Scientist: The binder covers two helical stretches and the neighbouring loops of an Asp23/Gls24 family envelope stress response protein from a Chloroflexota bacterium.

The target sequence is: MSEQLGTVTVAPDVIREIVRQTARAIPGVARMDTFQSPRVNRLLTARAATGIALDLDADLATIDLFIIAEPDAPMLSLGQTLQREIQRAVEDGLGMSVKQINVHIEDVADRFATTPE

The starting antibody Fv is: VH: DVQLQESGPSLVKPSQTLSLTCSVTGDSVSRQQWSWIRKFPGNRLEYMGYVRKNGSLNYNPSLKSRISITRDTSKNQYYLDLNSVTTEDTATYYCANLVNGYWGQGTLVTVSA VL: DIVLTQSPATLSVTPGNSVSLSCRASQSVKLLLHWYQQKSHESPRLLIKYASTLNSGIPSRFSGSGSGTDFTLSINSVETEDFGMYFCQQLHLDPYTFGGGTKLEIK

Co-folded model of the target and the binder:
Amino acid sequence: MSEQLGTVTVAPDVIREIVRQTARAIPGVARMDTFQSPRVNRLLTARAATGIALDLDADLATIDLFIIAEPDAPMLSLGQTLQREIQRAVEDGLGMSVKQINVHIEDVADRFATTPE
Amino acid sequence: DVQLQESGPSLVKPSQTLSLTCSVTGDSVSRQQWSWIRKFPGNRLEYMGYVRKNGSLNYNPSLKSRISITRDTSKNQYYLDLNSVTTEDTATYYCANLVNGYWGQGTLVTVSA
Amino acid sequence: DIVLTQSPATLSVTPGNSVSLSCRASQSVKLLLHWYQQKSHESPRLLIKYASTLNSGIPSRFSGSGSGTDFTLSINSVETEDFGMYFCQQLHLDPYTFGGGTKLEIK
Repeated sequence: MSEQLGTVTVAPDVIREIVRQTARAIPGVARMDTFQSPRVNRLLTARAATGIALDLDADLATIDLFIIAEPDAPMLSLGQTLQREIQRAVEDGLGMSVKQINVHIEDVADRFATTPE
Repeated sequence: DVQLQESGPSLVKPSQTLSLTCSVTGDSVSRQQWSWIRKFPGNRLEYMGYVRKNGSLNYNPSLKSRISITRDTSKNQYYLDLNSVTTEDTATYYCANLVNGYWGQGTLVTVSA
Repeated sequence: DIVLTQSPATLSVTPGNSVSLSCRASQSVKLLLHWYQQKSHESPRLLIKYASTLNSGIPSRFSGSGSGTDFTLSINSVETEDFGMYFCQQLHLDPYTFGGGTKLEIK
């Protein structure tokens, strides 16, 4: 009677940070697409703060990334590379299962401007 | 709770195959990733490989030509085969779940003529 | 391979004092670093997972900090049961690797 079922072994914030760091390291990703609210976004979802939405269903993760791409990035191969590298990081490093990784390329960075955060 | 127990021979001759079994209780071998680690004399730990939840494998490239990890979900066990052993393979072998930090007690395997 | 360099190799301490153990990675491992304790004739015991998360059942005098390449395990008010070997381990890139260890011994 002392069994604990459904215990999460990895905090969602650790998952988001690993996903964020992995995505930011991929050539063609300029930045995560976060809300640029100059104020505190306490009422916003973790997606708004990090550019990553997680849906954890038992031991399965659905991950949505929202990114700003570099100019001239090859978008299909960028998306596929992101999916592959994030799946590896989450499954191998965090020991979780990945149900789905959705890559949302929300905009393209300005070629001649400093990339905003 | 989750427990791991290694079993197998403590002495293996050079050129033979080292075969070990890990018995898992408290969780299903298909629900987690499960590793083999060894500790050499002198306290050096070496990751050998693991089997993923979906049954696919990850091997240390230094062992890739000699290592095989398999599992049997009906017995809730997973296995290590290390081919063509030499005296340099003498070590304490552990089964482990590295993500959650579950380790067996370890079994010393000596490779000697 | 990612090399994990632990320092010091040996640390002598009087019980009751606090210590910090260092682990440095040859390249970023993000947060994917565990800390283990191993006493003689025992299995490794997971203390800290993912750089700073205290594992269930581990006394709160243990803590971890760092990310990227530089990590620290801290033990506040060392107890006699804390003596033994301490290892860091990265789970970022294949093959996973372990540090060479720090031996914590009584002064």

Numbering runs sequentially along each chain. How do the two meet?

Colleague: The light chain lies against target Ile18, Gly93 and Leu94, while the heavy chain reaches target Asp92, Gly95 and Ser97. Every structure and outcome here comes from computational prediction, not from an assay.

Scientist: The first design has lysine in place of heavy-chain Gln32 in CDR-H1, and valine in place of heavy-chain Tyr50 in CDR-H2. What happens?

Colleague: Gln32 has no stable target contact, and Tyr50 only grazes target Asp92. The modelled interface improves, making this the current lead. Neither new residue holds a contact, but heavy-chain Arg52 now rests against its salt-bridge partner, target Asp92. The smaller valine may give it room, though the replacements are not separated.

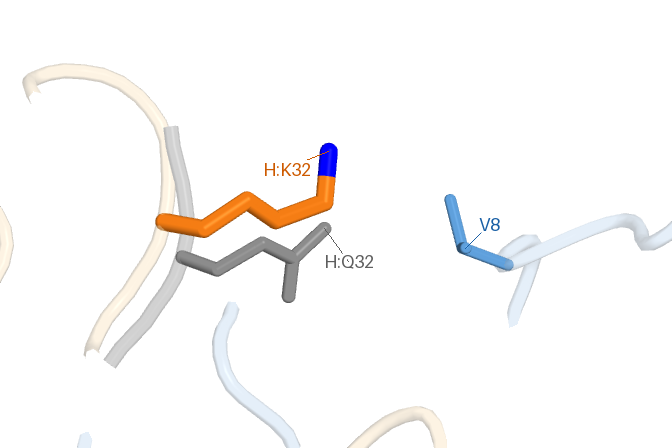
Lysine in place of heavy-chain Gln32, with the old side chain gray, the new one orange and target Val8 blue. Each close-up shows one of several predicted models, with close polar atoms joined by dashes; the description keeps to bonds found in a majority of the models.

Scientist: What about histidine in place of light-chain Ser56 in CDR-L2, with tyrosine in place of light-chain Leu91 in CDR-L3?

Colleague: Ser56 hydrogen-bonds to the backbone of target Leu5, and Leu91 brushes target Gly93. The pair is expected to hurt badly and is dropped. No reliable placement emerges. Either ring might crowd the target's backbone.

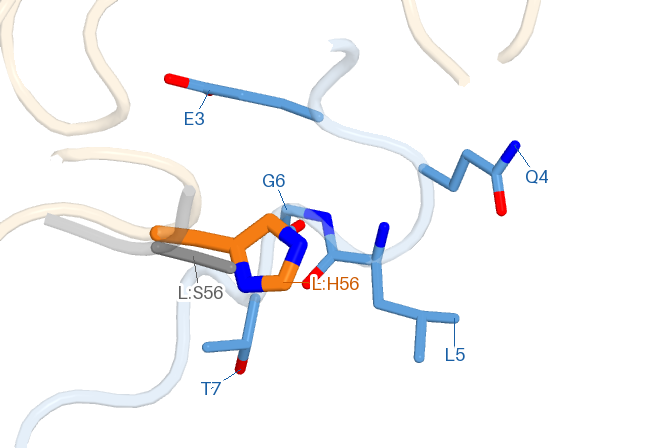
Histidine in place of light-chain Ser56, overlaid on the earlier pose beside target Glu3 through Thr7.

Scientist: And phenylalanine in place of light-chain Leu32, in CDR-L1?

Colleague: Leu32 sits against target Ile18 and Gly93. This replacement is expected to help, and it joins the current lead. Phenylalanine touches the same residues, so its broad ring probably fills the space between them more fully.

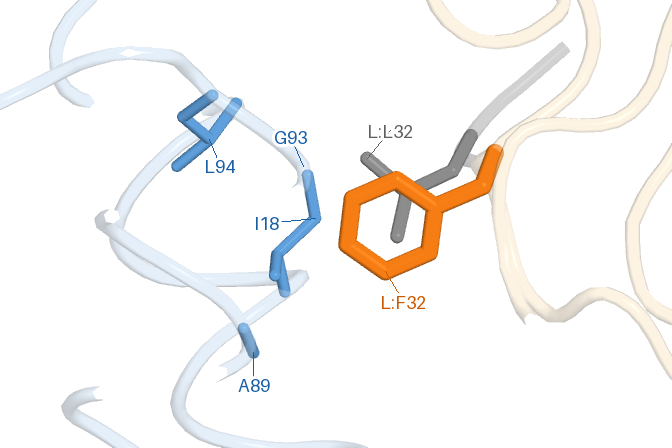
Phenylalanine in place of light-chain Leu32, with target Ile18, Ala89, Gly93 and Leu94.

Scientist: Suppose CDR-L2 takes glycine in place of light-chain Tyr50 and valine in place of light-chain Ser56?

Colleague: Tyr50 nestles among target Val10, Val14, Gly93 and Leu94, hydrogen-bonding to the Gly93 backbone. Ser56 now just reaches target Val8. The modelled interface deteriorates sharply, so the current lead stands. The binder has no dependable position, plausibly because glycine leaves that hydrophobic patch uncovered, although valine may contribute.

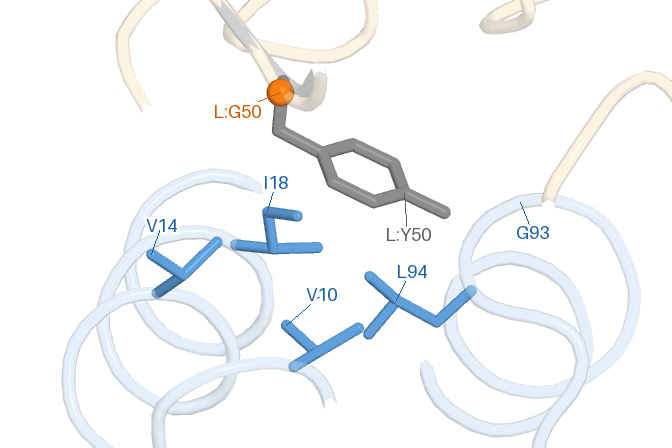
Glycine in place of light-chain Tyr50, overlaid on the earlier pose near target Val10, Val14, Gly93 and Leu94.

Scientist: How about leucine in place of heavy-chain Tyr102 in CDR-H3, with phenylalanine in place of light-chain Tyr50?

Colleague: Tyr102 makes no lasting target contact, while Tyr50 covers that patch and bonds to target Gly93. The modelled interface deteriorates greatly, and neither is kept. The docking is uncertain. Phenylalanine retains the ring but lacks the hydroxyl, so the hydrogen bond may matter; Tyr102 could also support its own loop.

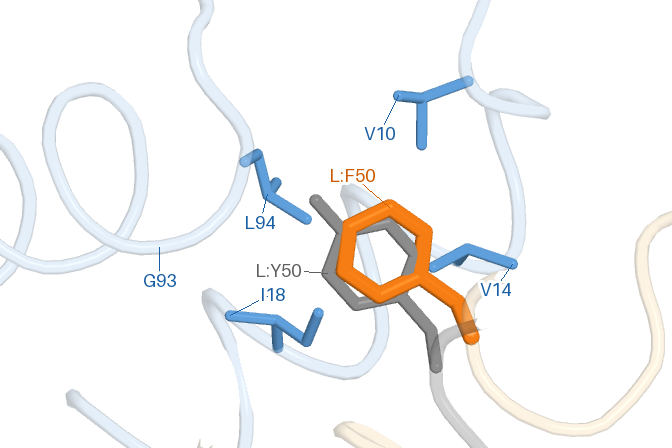
Phenylalanine in place of light-chain Tyr50, with target Val10, Val14, Ile18, Gly93 and Leu94.

Scientist: What if phenylalanine in place of light-chain Tyr50 comes with valine in place of light-chain Leu31, in CDR-L1?

Colleague: Leu31 lies on target Glu17 and Ile18, next to the patch under Tyr50. This design is expected to hurt severely and is set aside. No convincing complex forms. The missing hydroxyl is again a suspect, but valine may also fall short of the helix.

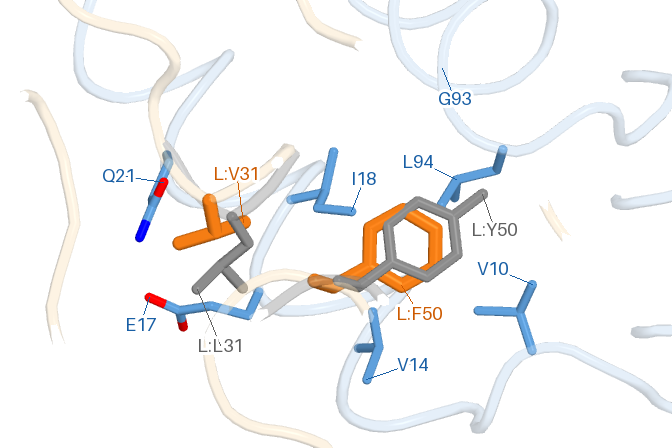
Phenylalanine in place of light-chain Tyr50 and valine in place of light-chain Leu31, near target Glu17, Ile18, Gly93 and Leu94.

Scientist: And asparagine in place of heavy-chain Tyr102, with glutamate in place of light-chain Leu31?

Colleague: Of the old residues, only Leu31 steadily touches the target, at Glu17 and Ile18. The modelled interface deteriorates steeply, leaving the current lead unchanged. There is no trustworthy arrangement to inspect, but glutamate could repel target Glu17 and would cover Ile18 poorly. Asparagine's share is unknown.

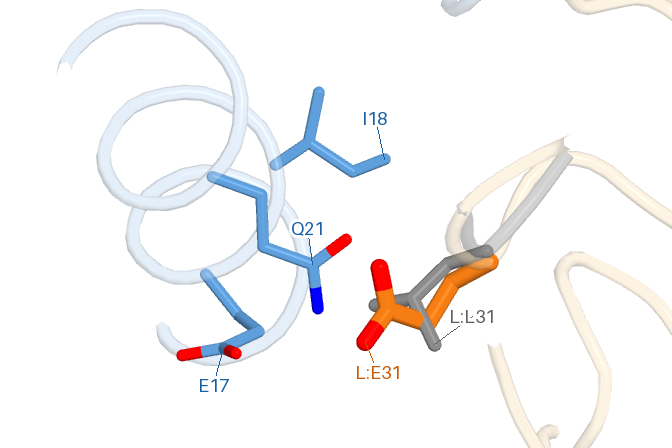
Glutamate in place of light-chain Leu31, overlaid on the earlier pose with target Glu17, Ile18 and Gln21.

Scientist: What comes of phenylalanine in place of heavy-chain Tyr102, with glutamate in place of light-chain Tyr50?

Colleague: Tyr102 has no regular target partner, and Tyr50 occupies the patch around target Leu94. These are expected to hurt greatly and are discarded. The binder's position is unresolved. Burying a charge among hydrophobic side chains is a likely cost, though not an isolated one.

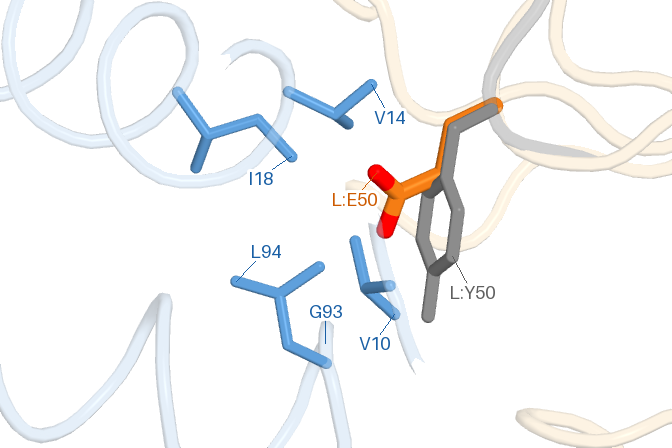
Glutamate in place of light-chain Tyr50, overlaid on the earlier pose near target Val10, Val14, Gly93 and Leu94.

Scientist: How does isoleucine in place of light-chain Lys30, in CDR-L1, fare with asparagine in place of light-chain Leu91?

Colleague: Lys30 leans on target Gln21, and Leu91 on target Gly93. The modelled interface improves greatly, and this becomes the current lead. Ile30 spans target Gln21 and Thr22, while Asn91 hydrogen-bonds to the Gly93 backbone. Heavy-chain Gln33 gains a bond to the backbone of target Glu91, though heavy-chain Val99 leaves target Leu94. Better helix coverage, the new bonds, or both could explain it.

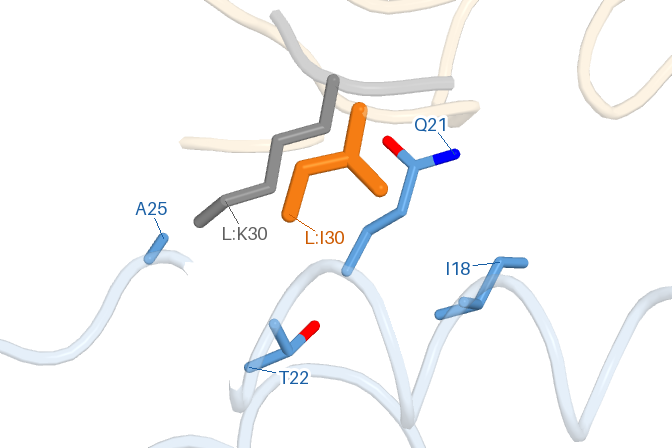
Isoleucine in place of light-chain Lys30, with target Ile18, Gln21, Thr22 and Ala25.

Scientist: What about leucine in place of light-chain Phe32, with tryptophan in place of light-chain Tyr96 in CDR-L3?

Colleague: Phe32 now contacts target Ile18, Ala89 and Gly93; Tyr96 skims target Asp92. The modelled interface deteriorates markedly, so both old residues stay. Leucine misses Ala89, and tryptophan presses on Asp92. Heavy-chain Arg52 loses its packing there, and heavy-chain Gln33 its bond to target Glu91. These losses seem to outweigh gains that include a salt bridge from heavy-chain Lys53 to target Asp59.

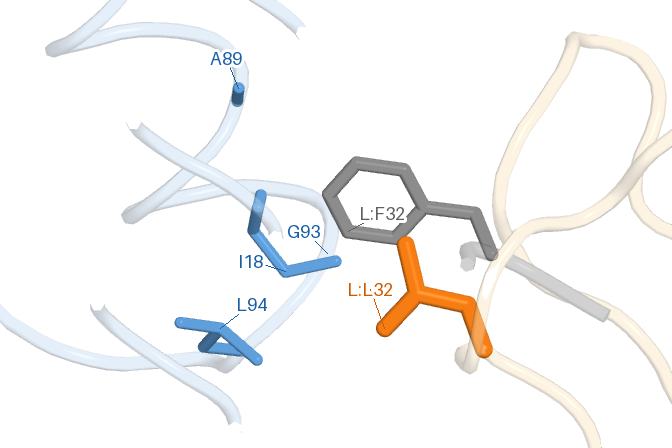
Leucine in place of light-chain Phe32, with target Ile18, Ala89, Gly93 and Leu94.

Scientist: And valine in place of light-chain Ile30, with alanine in place of light-chain Ser56?

Colleague: Ile30 covers target Gln21 and Thr22. Ser56 touches target Val8 and bonds backbone to backbone with target Thr7. The modelled interface is about the same, and the current lead remains. Valine gives up Thr22, while alanine keeps the backbone bond and adds packing on Thr7, which light-chain Lys49 now also bonds to. Small losses and gains may cancel.

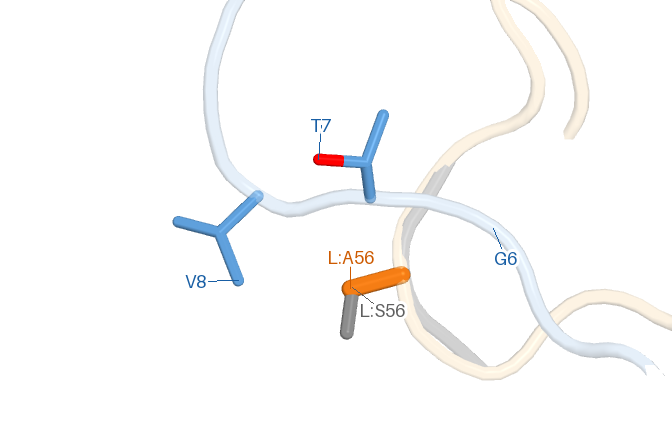
Alanine in place of light-chain Ser56, with target Gly6, Thr7 and Val8.

Scientist: What follows from proline in place of light-chain Asn55 in CDR-L2, and phenylalanine in place of light-chain Tyr96?

Colleague: Asn55 lightly meets target Gly6 and Thr7, as Tyr96 does target Asp92. The pair is expected to hurt and is not kept. Neither newcomer holds a contact, and the binder shifts: light-chain Phe32 reaches target Leu94, while light-chain Tyr50 stops packing against target Gly93. Proline's rigid backbone or the lost hydroxyl might cause that movement.

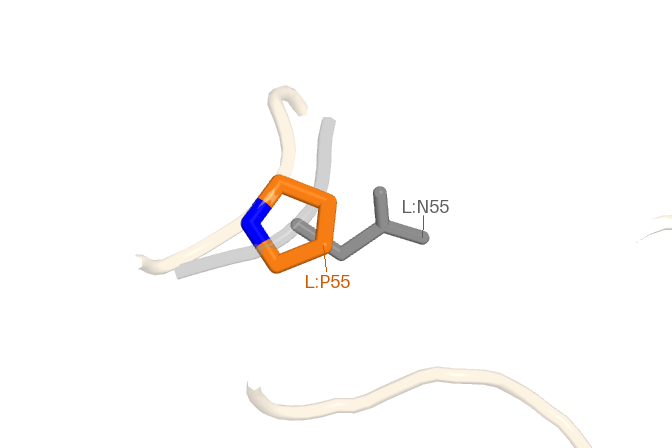
Proline in place of light-chain Asn55, with the old binder overlaid on the new pose and no target residue near enough to draw.

Scientist: Suppose there is asparagine in place of heavy-chain Arg52 in CDR-H2, and serine in place of light-chain Tyr50?

Colleague: Arg52 forms the salt bridge with target Asp92, and Tyr50 contacts target Val10, Ile18, Gly93 and Leu94. The modelled interface deteriorates severely, and the design is dropped. No clear docking survives. Asparagine lacks the charge and serine the ring, so two anchors probably go at once.

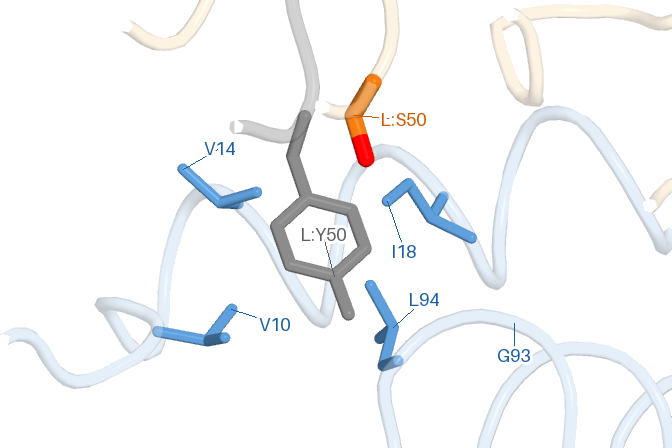
Serine in place of light-chain Tyr50, with target Val10, Val14, Ile18, Gly93 and Leu94.

Scientist: How about leucine in place of heavy-chain Ser28 in CDR-H1, and leucine in place of light-chain Asn91?

Colleague: Ser28 has no persistent target contact; Asn91 bonds to the backbone of target Gly93. The modelled interface holds roughly level, so the current lead is retained. Leu91 rests on Gly93 instead, Leu28 stays unengaged, and heavy-chain Gln33 loses its bond to target Glu91. This suggests that light-chain Ile30 matters more than Asn91 in their joint gain, although Leu28 clouds the comparison.

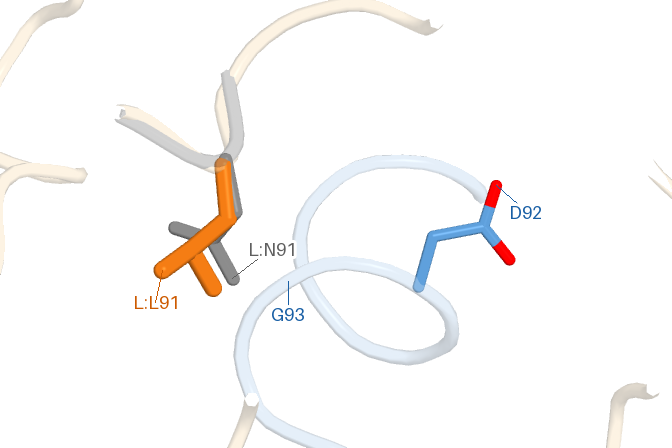
Leucine in place of light-chain Asn91, with target Asp92 and Gly93.

Scientist: What does tyrosine in place of light-chain Leu31 do alone?

Colleague: Leu31 still lies against target Glu17 and Ile18. Tyrosine is expected to hurt badly, so leucine stays. The complex cannot be placed with confidence; the ring is probably too bulky this close to the helix.

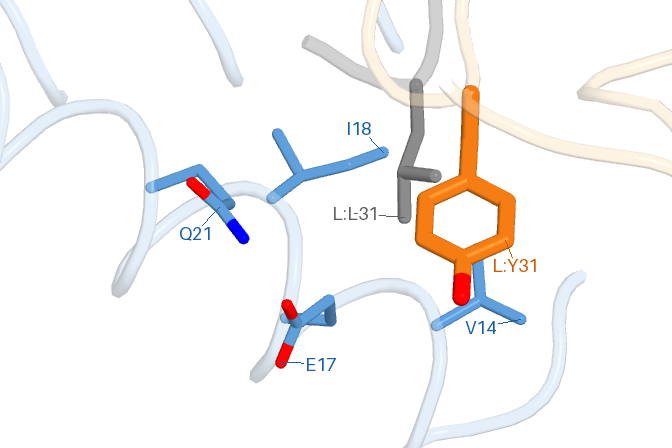
Tyrosine in place of light-chain Leu31, with target Val14, Glu17, Ile18 and Gln21.

Scientist: And tyrosine in place of light-chain Leu31 together with valine in place of light-chain Ile30?

Colleague: The old pair covers target Glu17, Ile18, Gln21 and Thr22. Again the modelled interface deteriorates sharply, and nothing carries forward. The placement stays doubtful, so shortening the neighbour apparently does not make room for tyrosine.

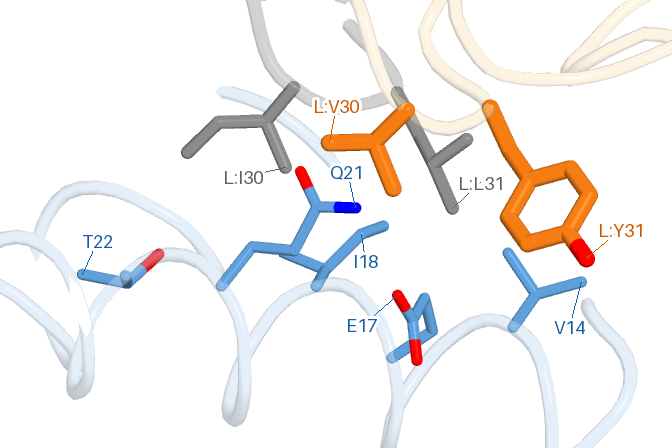
Tyrosine in place of light-chain Leu31 and valine in place of light-chain Ile30, near target Glu17, Ile18, Gln21 and Thr22.

Scientist: What about serine in place of light-chain Leu31?

Colleague: Leucine's partners remain target Glu17 and Ile18. Serine is expected to hurt greatly and is not adopted. It gives no settled complex either. Since both smaller and larger residues fare poorly, the site seems to need leucine's particular shape and nonpolar reach.

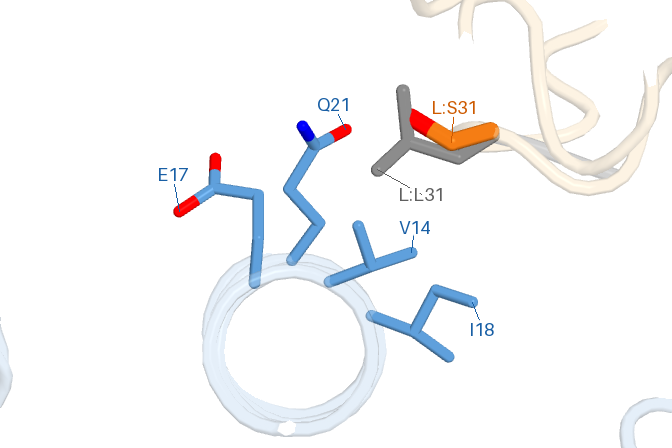
Serine in place of light-chain Leu31, overlaid on the earlier pose with target Val14, Glu17, Ile18 and Gln21.

Scientist: And histidine in place of light-chain Asn55, with arginine in place of light-chain Tyr96?

Colleague: Asn55 grazes target Gly6 and Thr7, and Tyr96 target Asp92. The modelled interface is essentially unchanged, and the current lead stands. Histidine finds no stable partner, while arginine bonds to the Asp92 backbone. That gain may be offset because light-chain Asp94 comes near the like-charged Asp92 and light-chain Asn91 loses its bond to target Gly93.

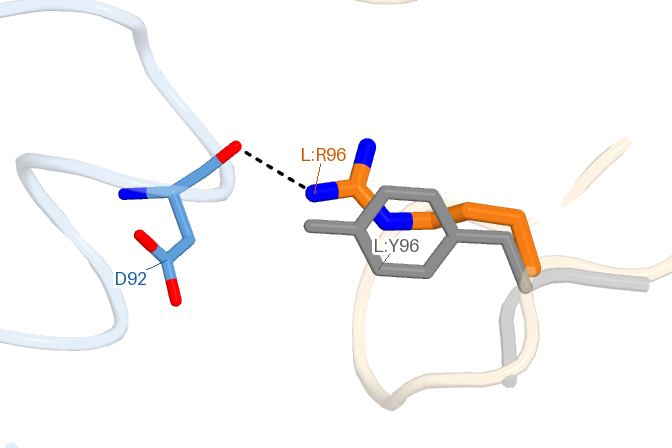
Arginine in place of light-chain Tyr96, with target Asp92.

Scientist: Which design is best overall?

Colleague: The one carrying heavy-chain Lys32 and Val50 with light-chain Ile30, Phe32 and Asn91. Its modelled interface improves greatly on the start and is predicted with confidence.

Its sequence is: VH: DVQLQESGPSLVKPSQTLSLTCSVTGDSVSRKQWSWIRKFPGNRLEYMGVVRKNGSLNYNPSLKSRISITRDTSKNQYYLDLNSVTTEDTATYYCANLVNGYWGQGTLVTVSA VL: DIVLTQSPATLSVTPGNSVSLSCRASQSVILFLHWYQQKSHESPRLLIKYASTLNSGIPSRFSGSGSGTDFTLSINSVETEDFGMYFCQQNHLDPYTFGGGTKLEIK

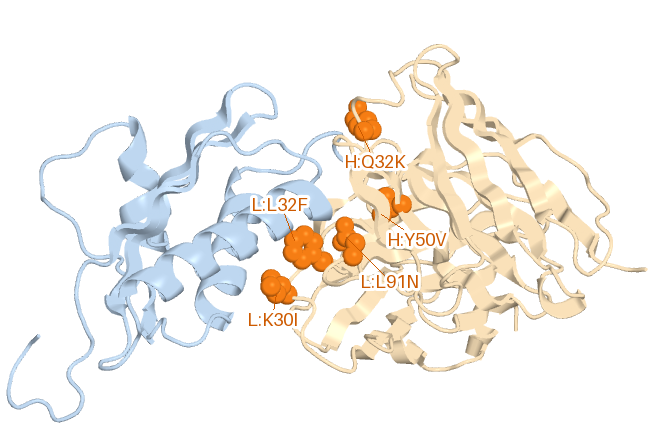
The whole final complex, with the target pale blue, the binder pale orange and side chains that differ from the start as orange spheres.

Scientist: So what does this target want from a binder?

Colleague: The predictions favor closely fitted nonpolar side chains around target Ile18: leucine at light-chain 31, phenylalanine at light-chain 32, and probably isoleucine or valine at light-chain 30. They favor keeping light-chain Tyr50, with its ring on the hydrophobic patch and its hydrogen bond to target Gly93. Every design replacing it fares far worse, though each carries a second replacement.

Around target Asp92, the favored design keeps a salt bridge from heavy-chain Arg52 and hydrogen bonds from heavy-chain Gln33 to the target's backbone. Along target Gln4 to Thr7, the light chain bonds backbone to backbone, and small serine or alanine suits light-chain 56. Light-chain 91 accepts asparagine or leucine.

The predictions argue most directly against a bulky ring or a small polar residue at light-chain 31. From paired replacements, they also discourage negative charge at light-chain 31 or 50, loss of the light-chain Tyr50 hydroxyl and, more tentatively, proline at light-chain 55, tyrosine at light-chain 91 and tryptophan at light-chain 96.